The target was an AAA family ATPase from Bacteroidales, possibly a single domain of it.

Target sequence: MIFSLFGMYVDVEVRTPKGRVDVVMRTIHTLYVIELKLDKSADSALAQINLKNYPERFVLCGLPVVKVGINFDSESHTLSDWIIEG

Starting minibinder: PNITVKLKSLYDELSPSDRRIYLFTKATGILIAVVLVREEPDTVNPRRTGERFVREMKARYERRGLLSPDVKRIVDEVGRYVAEIIEKLLAQ

Backbone model:
Amino acid sequence: MIFSLFGMYVDVEVRTPKGRVDVVMRTIHTLYVIELKLDKSADSALAQINLKNYPERFVLCGLPVVKVGINFDSESHTLSDWIIEG
Amino acid sequence: PNITVKLKSLYDELSPSDRRIYLFTKATGILIAVVLVREEPDTVNPRRTGERFVREMKARYERRGLLSPDVKRIVDEVGRYVAEIIEKLLAQ
Repeated sequence: MIFSLFGMYVDVEVRTPKGRVDVVMRTIHTLYVIELKLDKSADSALAQINLKNYPERFVLCGLPVVKVGINFDSESHTLSDWIIEG
Repeated sequence: PNITVKLKSLYDELSPSDRRIYLFTKATGILIAVVLVREEPDTVNPRRTGERFVREMKARYERRGLLSPDVKRIVDEVGRYVAEIIEKLLAQ
């Protein structure tokens, strides 16, 4: 599930009909670690990033890490909120 | 009709598999907007980014055999949403 978009390295693990997507995006400057939640909150997505020990291959890049928590609200069909930490 | 009404109507008419494509496309667009505004705030162009997003996502879905008429509509609408999000993020 690795691909290039806008010249960025993207590693996507799409899991389950529960609407959760764990994404890692790498630019030449920064590693973005992203958690997507369905019908929860951006805060809960960010908390999950902070609880998970993501694979060491991302840590070994040596790049600064930015954490992004995103929530999708299925009733309004919108991304209701997002939080960027880092 | 406004953009909000159009987006709701499209999602409600989609098959379950195309709803997953909608959510993925929209989430990806947000991520691109966030990354570009953060990494290249002085050079990012909302309209051009939206247009590039549409081209690259359509090409991706076409290579995977997923570019149906509904998926084309999804990508076009999300491309406009990407431009709007970039504008909002830059205006902070």

All structures and binding changes described here were predicted by a computational model, not observed in an experiment.

## Step 1: I32L

With I32L, predicted binding rose. On the binder's first helix, isoleucine had rested against target L5 and F6. Leucine kept F6 and reached target M25 in place of L5, while binder F53 took up contact with L5. Moving the side chain's branch outward probably suited this hydrophobic patch. The variant became the parent, the best design so far and the base for further edits.

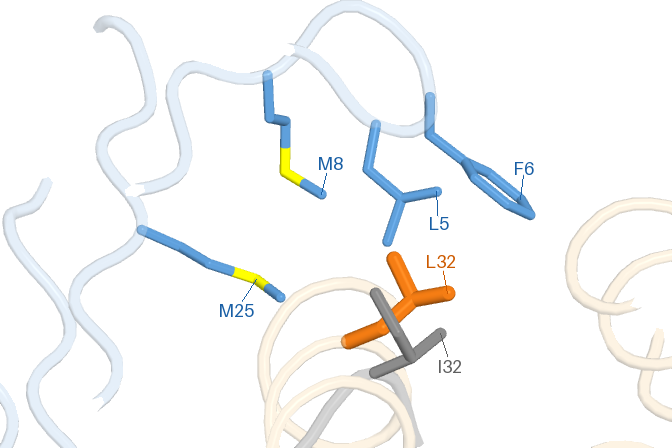
I32L, with the old side chain in gray, the new one in orange, and target L5, F6, M8 and M25 in blue. Here and below, any dashes link polar atoms that lie close in one sampled model; the text goes by what most predictions agree on, which may be fewer bonds.

## Step 2: L31H

The L31H variant was predicted to bind more loosely than the parent. In helix 1, leucine had lain across target strand residues V23, V24, M25, Y32 and I34. Histidine lost V24 and Y32, and its rigid, polar ring may have fitted poorly on this largely nonpolar surface.

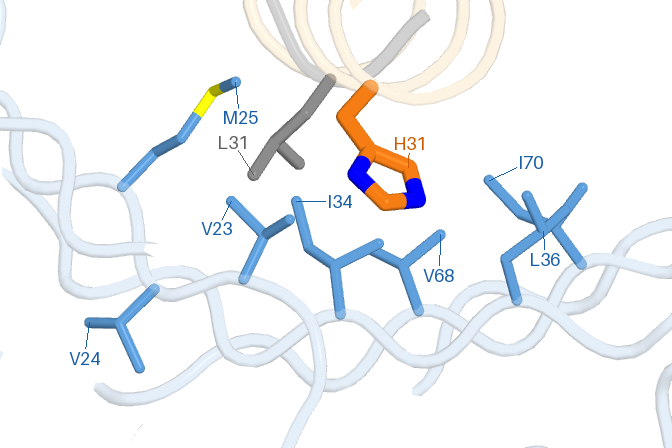
L31H among target V23, V24, M25 and I34.

## Step 3: I30T/R64Y

Consider I30T/R64Y, which hurt predicted binding. I30 in helix 1 had touched target I34, I70 and L79, but the smaller, more polar threonine reached only L79. In helix 2, R64 had grazed target M1, and tyrosine found no lasting partner. Lost hydrophobic contact at position 30 seemed the likelier cause, although neither edit was tested alone.

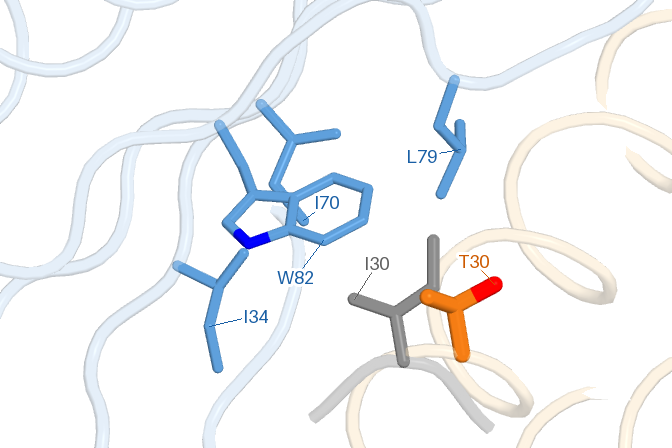
I30T beside target I34, I70, L79 and W82.

## Step 4: T4G/E39D

Modelled binding dropped with T4G/E39D. Binder loop position 4 had no stable target contact before or after. E39 in helix 1 had hydrogen-bonded to target T27 and Y32, whereas the shorter aspartate reached only Y32. Reduced reach may have mattered, though a more flexible glycine loop could also have contributed.

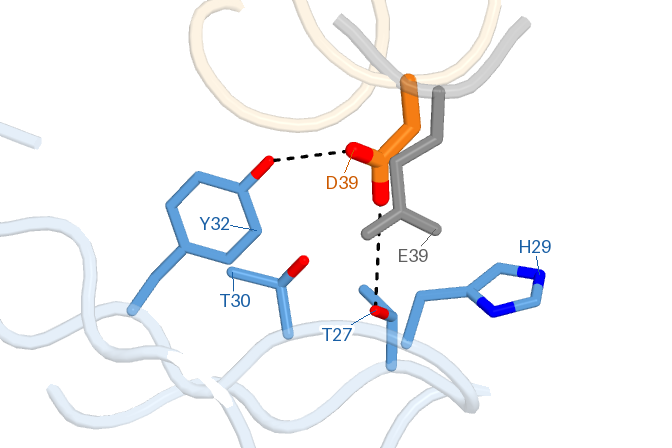
E39D near target T27, H29, T30 and Y32.

## Step 5: R38V

R38V gave a binder predicted to be far looser than the parent. The helix 1 arginine had leaned on target V66 and hydrogen-bonded to the backbone of target G86. Valine did neither and only brushed target Y32. It was probably too short to span the gap, and its side chain had no hydrogen-bond donor.

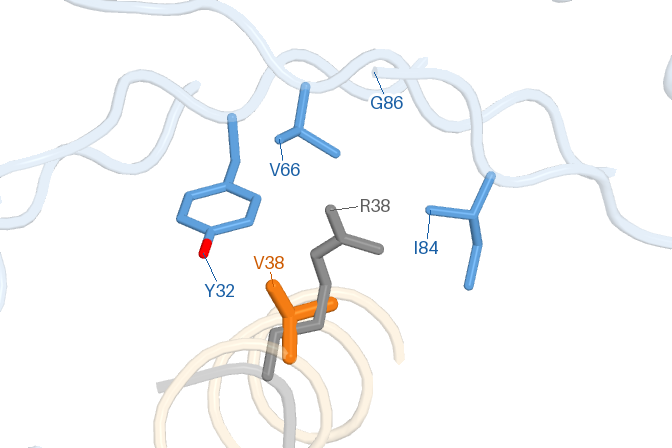
R38V with target Y32, V66, I84 and G86.

## Step 6: R38I

Next came R38I, which weakened predicted binding. Isoleucine settled against target Y32 but lost arginine's links to target V66 and G86. Its fuller contact with Y32 might explain why it cost less than valine.

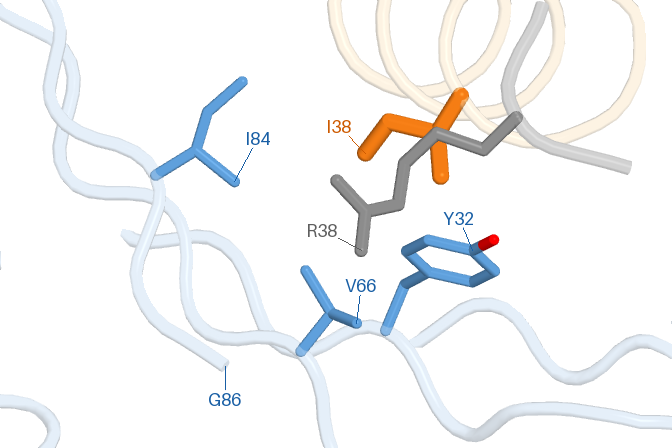
R38I with target Y32, V66, I84 and G86.

## Step 7: V35A

Given V35A, computed binding stayed about level. Valine in helix 1 had met target M8, M25 and Y32, and alanine gave up only M25. Binder L32 and L36 gained contact with target M8, perhaps compensating for the smaller side chain. The edit was not kept.

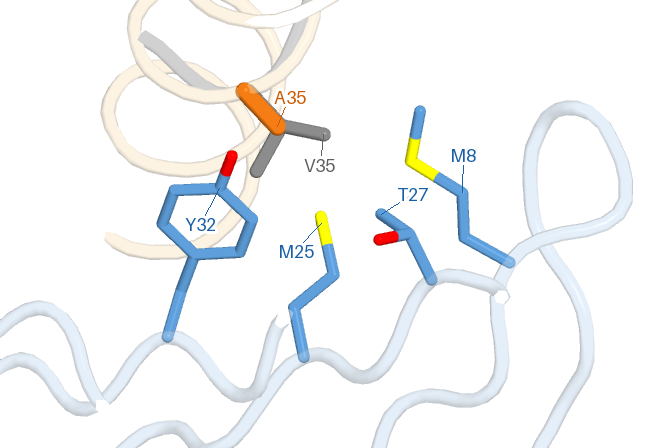
V35A facing target M8, M25, T27 and Y32.

## Step 8: E56L

The E56L variant was expected to bind less tightly than the parent. Like glutamate, leucine at this helix 2 position lay against target L5 and F6, but it could not hydrogen-bond to the F6 backbone. Binder F53 also lost both of those residues. Even beside a greasy patch, a polar tip appeared useful for engaging the backbone.

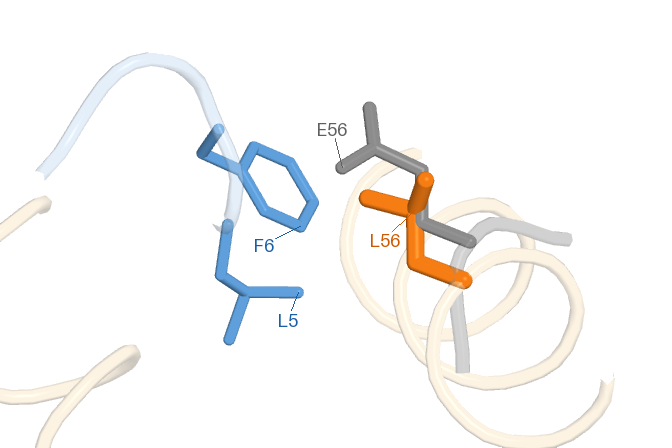
E56L next to target L5 and F6.

## Step 9: E39A

Take E39A, which reduced predicted binding. Alanine lost glutamate's hydrogen bonds to target T27 and Y32 and made no stable contact of its own. With no other contacts changing, this single edit supported the inference from step 4 that position 39 benefited from a long, polar side chain.

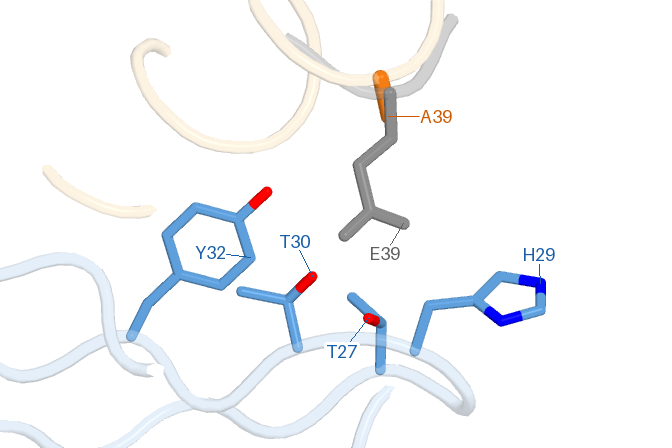
E39A near target T27, H29, T30 and Y32.

## Step 10: K26L/M57L

Predicted binding increased with K26L/M57L. In helix 1, lysine had touched target F72, while leucine met target L36 and L79, a plausible hydrophobic match. In helix 2, M57 had skimmed target L5, and leucine held no regular contact there.

Elsewhere, binder I3 reached target W82, and binder V5 formed a backbone hydrogen bond with target L79, as in strand pairing. The edits could not be credited separately, and both entered the parent.

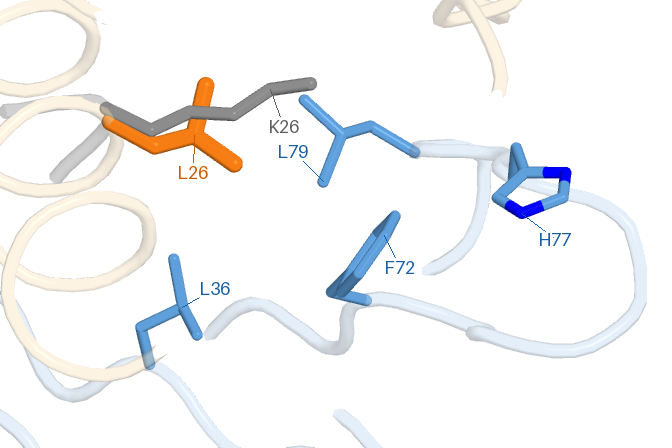
K26L among target L36, F72, H77 and L79.

## Step 11: R38Y

R38Y was modelled as a looser binder than the parent. Tyrosine kept contact with target V66 and added target Y32 and I84, yet lost the hydrogen bond to target G86. Every replacement tried at position 38 shared that loss, suggesting that nonpolar contact could not substitute for arginine's polar, charged tip.

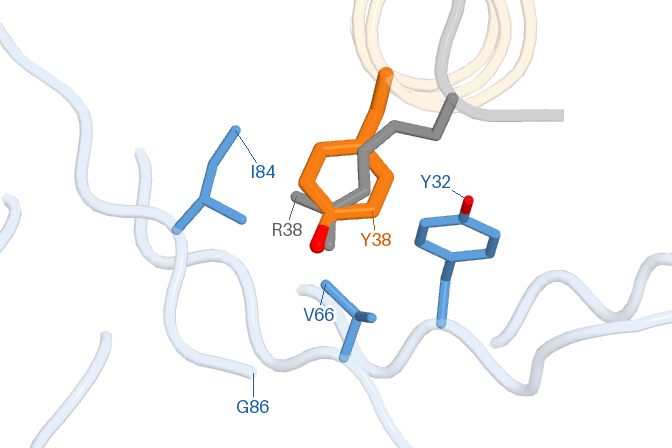
R38Y with target Y32, V66, I84 and G86.

## Step 12: K8S/F24A

Now consider K8S/F24A, which helped predicted binding. Binder loop position 8 only grazed target H77 with either side chain. F24 in helix 1 had pressed against target M1 and V14, whereas alanine lightly touched target V12, V14 and V21. Binder R20 gained target V14 and T16, and binder F53 regained target L5. Removing the bulky ring may have let neighbours settle closer, but F24A was not tested alone. Both edits were carried forward.

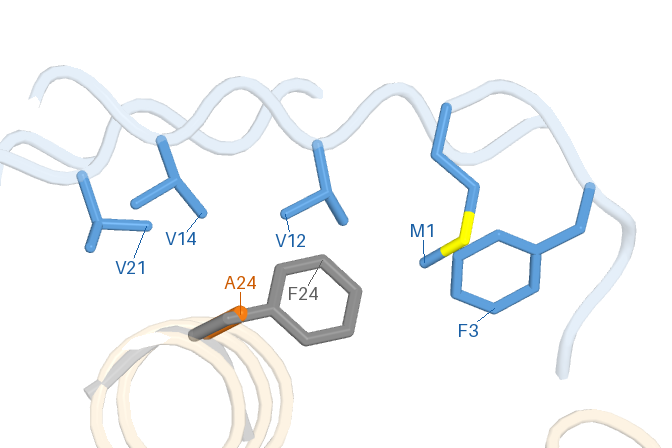
F24A beside target M1, F3, V12, V14 and V21.

## Step 13: R60E

With R60E, computed binding rose, and the variant became the parent. The helix 2 arginine had contacted target F3 and hydrogen-bonded to the backbone of target I2. Glutamate kept only F3, so its own contacts did not explain the gain. A shift in seating might have, since binder L23, L57 and Y61 picked up target L36, F3 and M1, respectively.

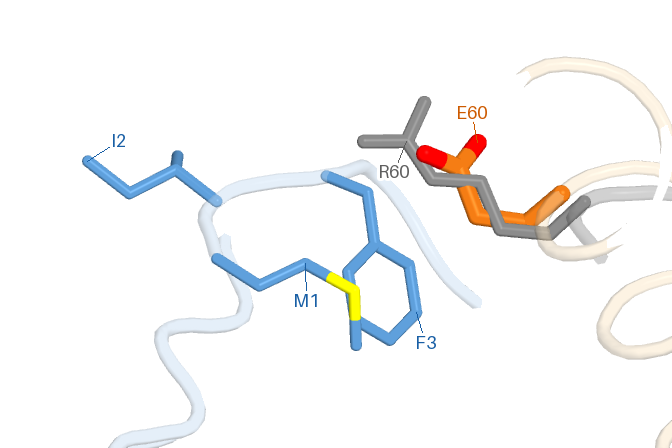
R60E alongside target M1, I2 and F3.

## Step 14: L31S

L31S was predicted to be on par with the parent and was not kept. Leucine had covered target V23 to M25 and Y32 to I34, while serine touched only M25 and I34. Binder L26 gained target F72 and binder I85 gained target W82, but other contacts vanished, leaving the tolerance largely unexplained. A small polar group was perhaps easier to accommodate than the histidine of step 2, though the parents differed.

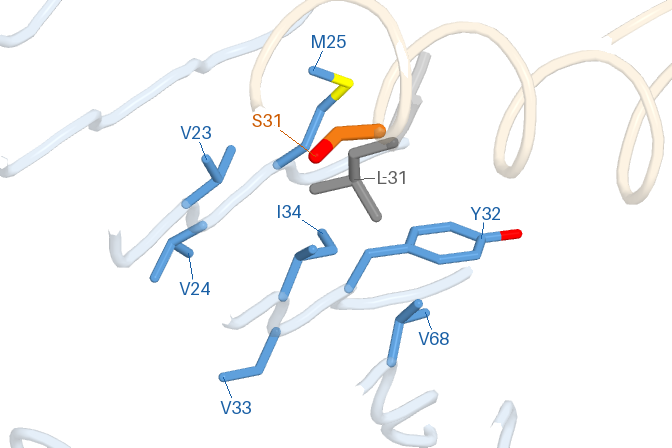
L31S over target V23, V24, M25, Y32, V33 and I34.

## Step 15: L57Y

Next was L57Y, which made little difference to predicted binding. Leucine and tyrosine both met target F3 from helix 2, so the larger ring apparently added nothing useful. Some contacts elsewhere lapsed without evident cost, and the parent retained leucine.

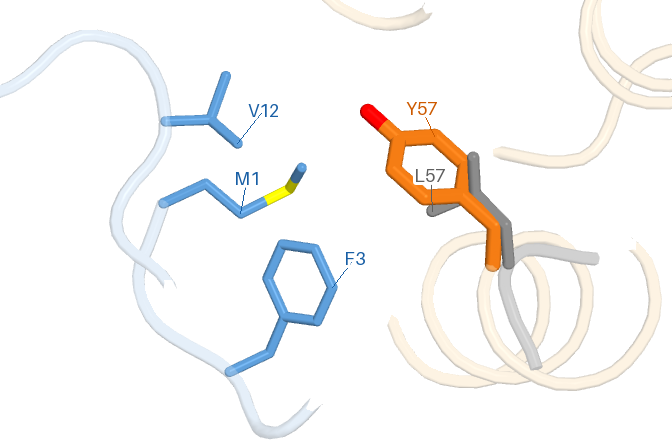
L57Y near target M1, F3 and V12.

## Step 16: R20E

Modelled binding held roughly steady with R20E. Both side chains reached from helix 1 to target V14 and T16. Tolerance of the reversed charge suggested that this contact relied on the side chain's hydrocarbon stem. Arginine stayed in the parent.

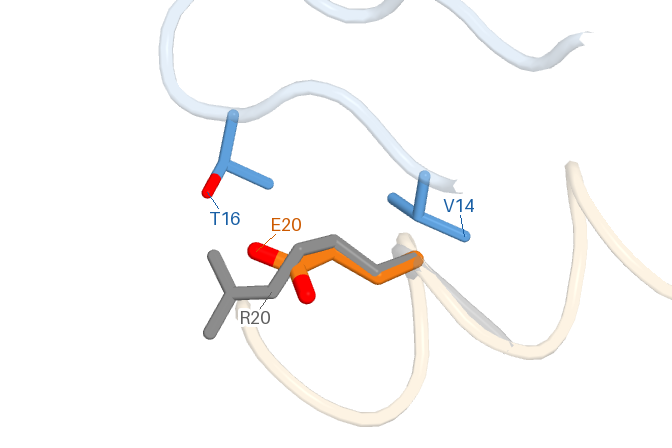
R20E against target V14 and T16.

## Step 17: K6T/S8Q

The K6T/S8Q variant was predicted to bind more weakly than the parent. K6, on the binder's strand, had hydrogen-bonded to the backbone of target S76, whereas threonine merely skirted target S76, H77 and T78. Binder position 8 remained marginal to target H77, and binder P1 and T4 lost target I83 and S80, respectively. Losing the lysine's bond may have loosened this segment, although the edits were not separated.

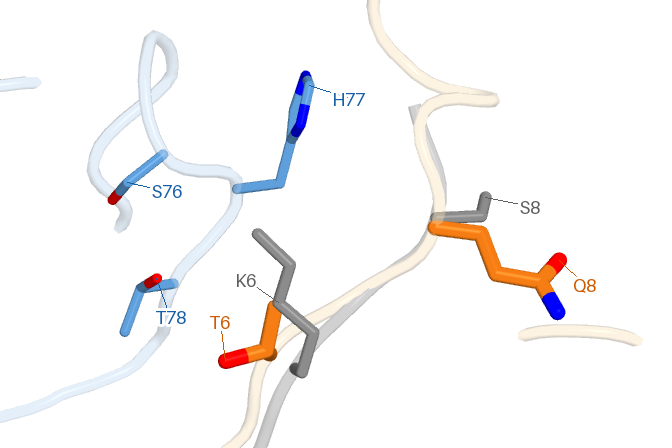
K6T/S8Q beside target S76, H77 and T78.

## The final design

The best design was the parent from step 13, carrying K8S/F24A/K26L/I32L/M57L/R60E. Its predicted binding was far better than that of the start, and its interface was modelled with confidence.

Final sequence: PNITVKLSSLYDELSPSDRRIYLATLATGILLAVVLVREEPDTVNPRRTGERFVRELKAEYERRGLLSPDVKRIVDEVGRYVAEIIEKLLAQ

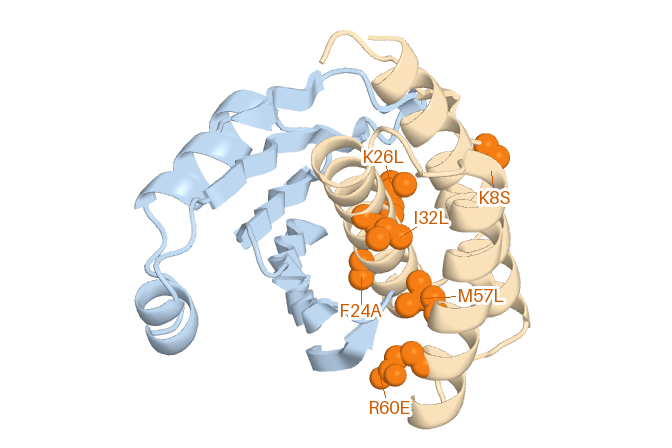
The final complex, with the target in pale blue, the binder in pale orange, and side chains that differ from the start as orange spheres.

## What this target wanted

The predictions favored a hydrophobic face of helix 1 laid across the target's strands, with leucine at binder position 32 and, judging from paired edits, leucine at 26, isoleucine at 30 and a small residue at 24. Helix 2 covered target M1 to F6, with glutamate preferred to arginine at binder position 60. The binder's short strand paired with the backbone of target H77 and L79.

Around this core, the predictions favored long, polar side chains: binder R38 for target G86, binder E39 for target T27 and Y32, binder E56 for the target F6 backbone, and probably binder K6 for target S76. The changes to avoid were shortening these or making them nonpolar, above all at position 38, and placing histidine at 31. Serine at 31, alanine at 35, tyrosine at 57 and glutamate at 20 were each tolerated but brought no predicted gain.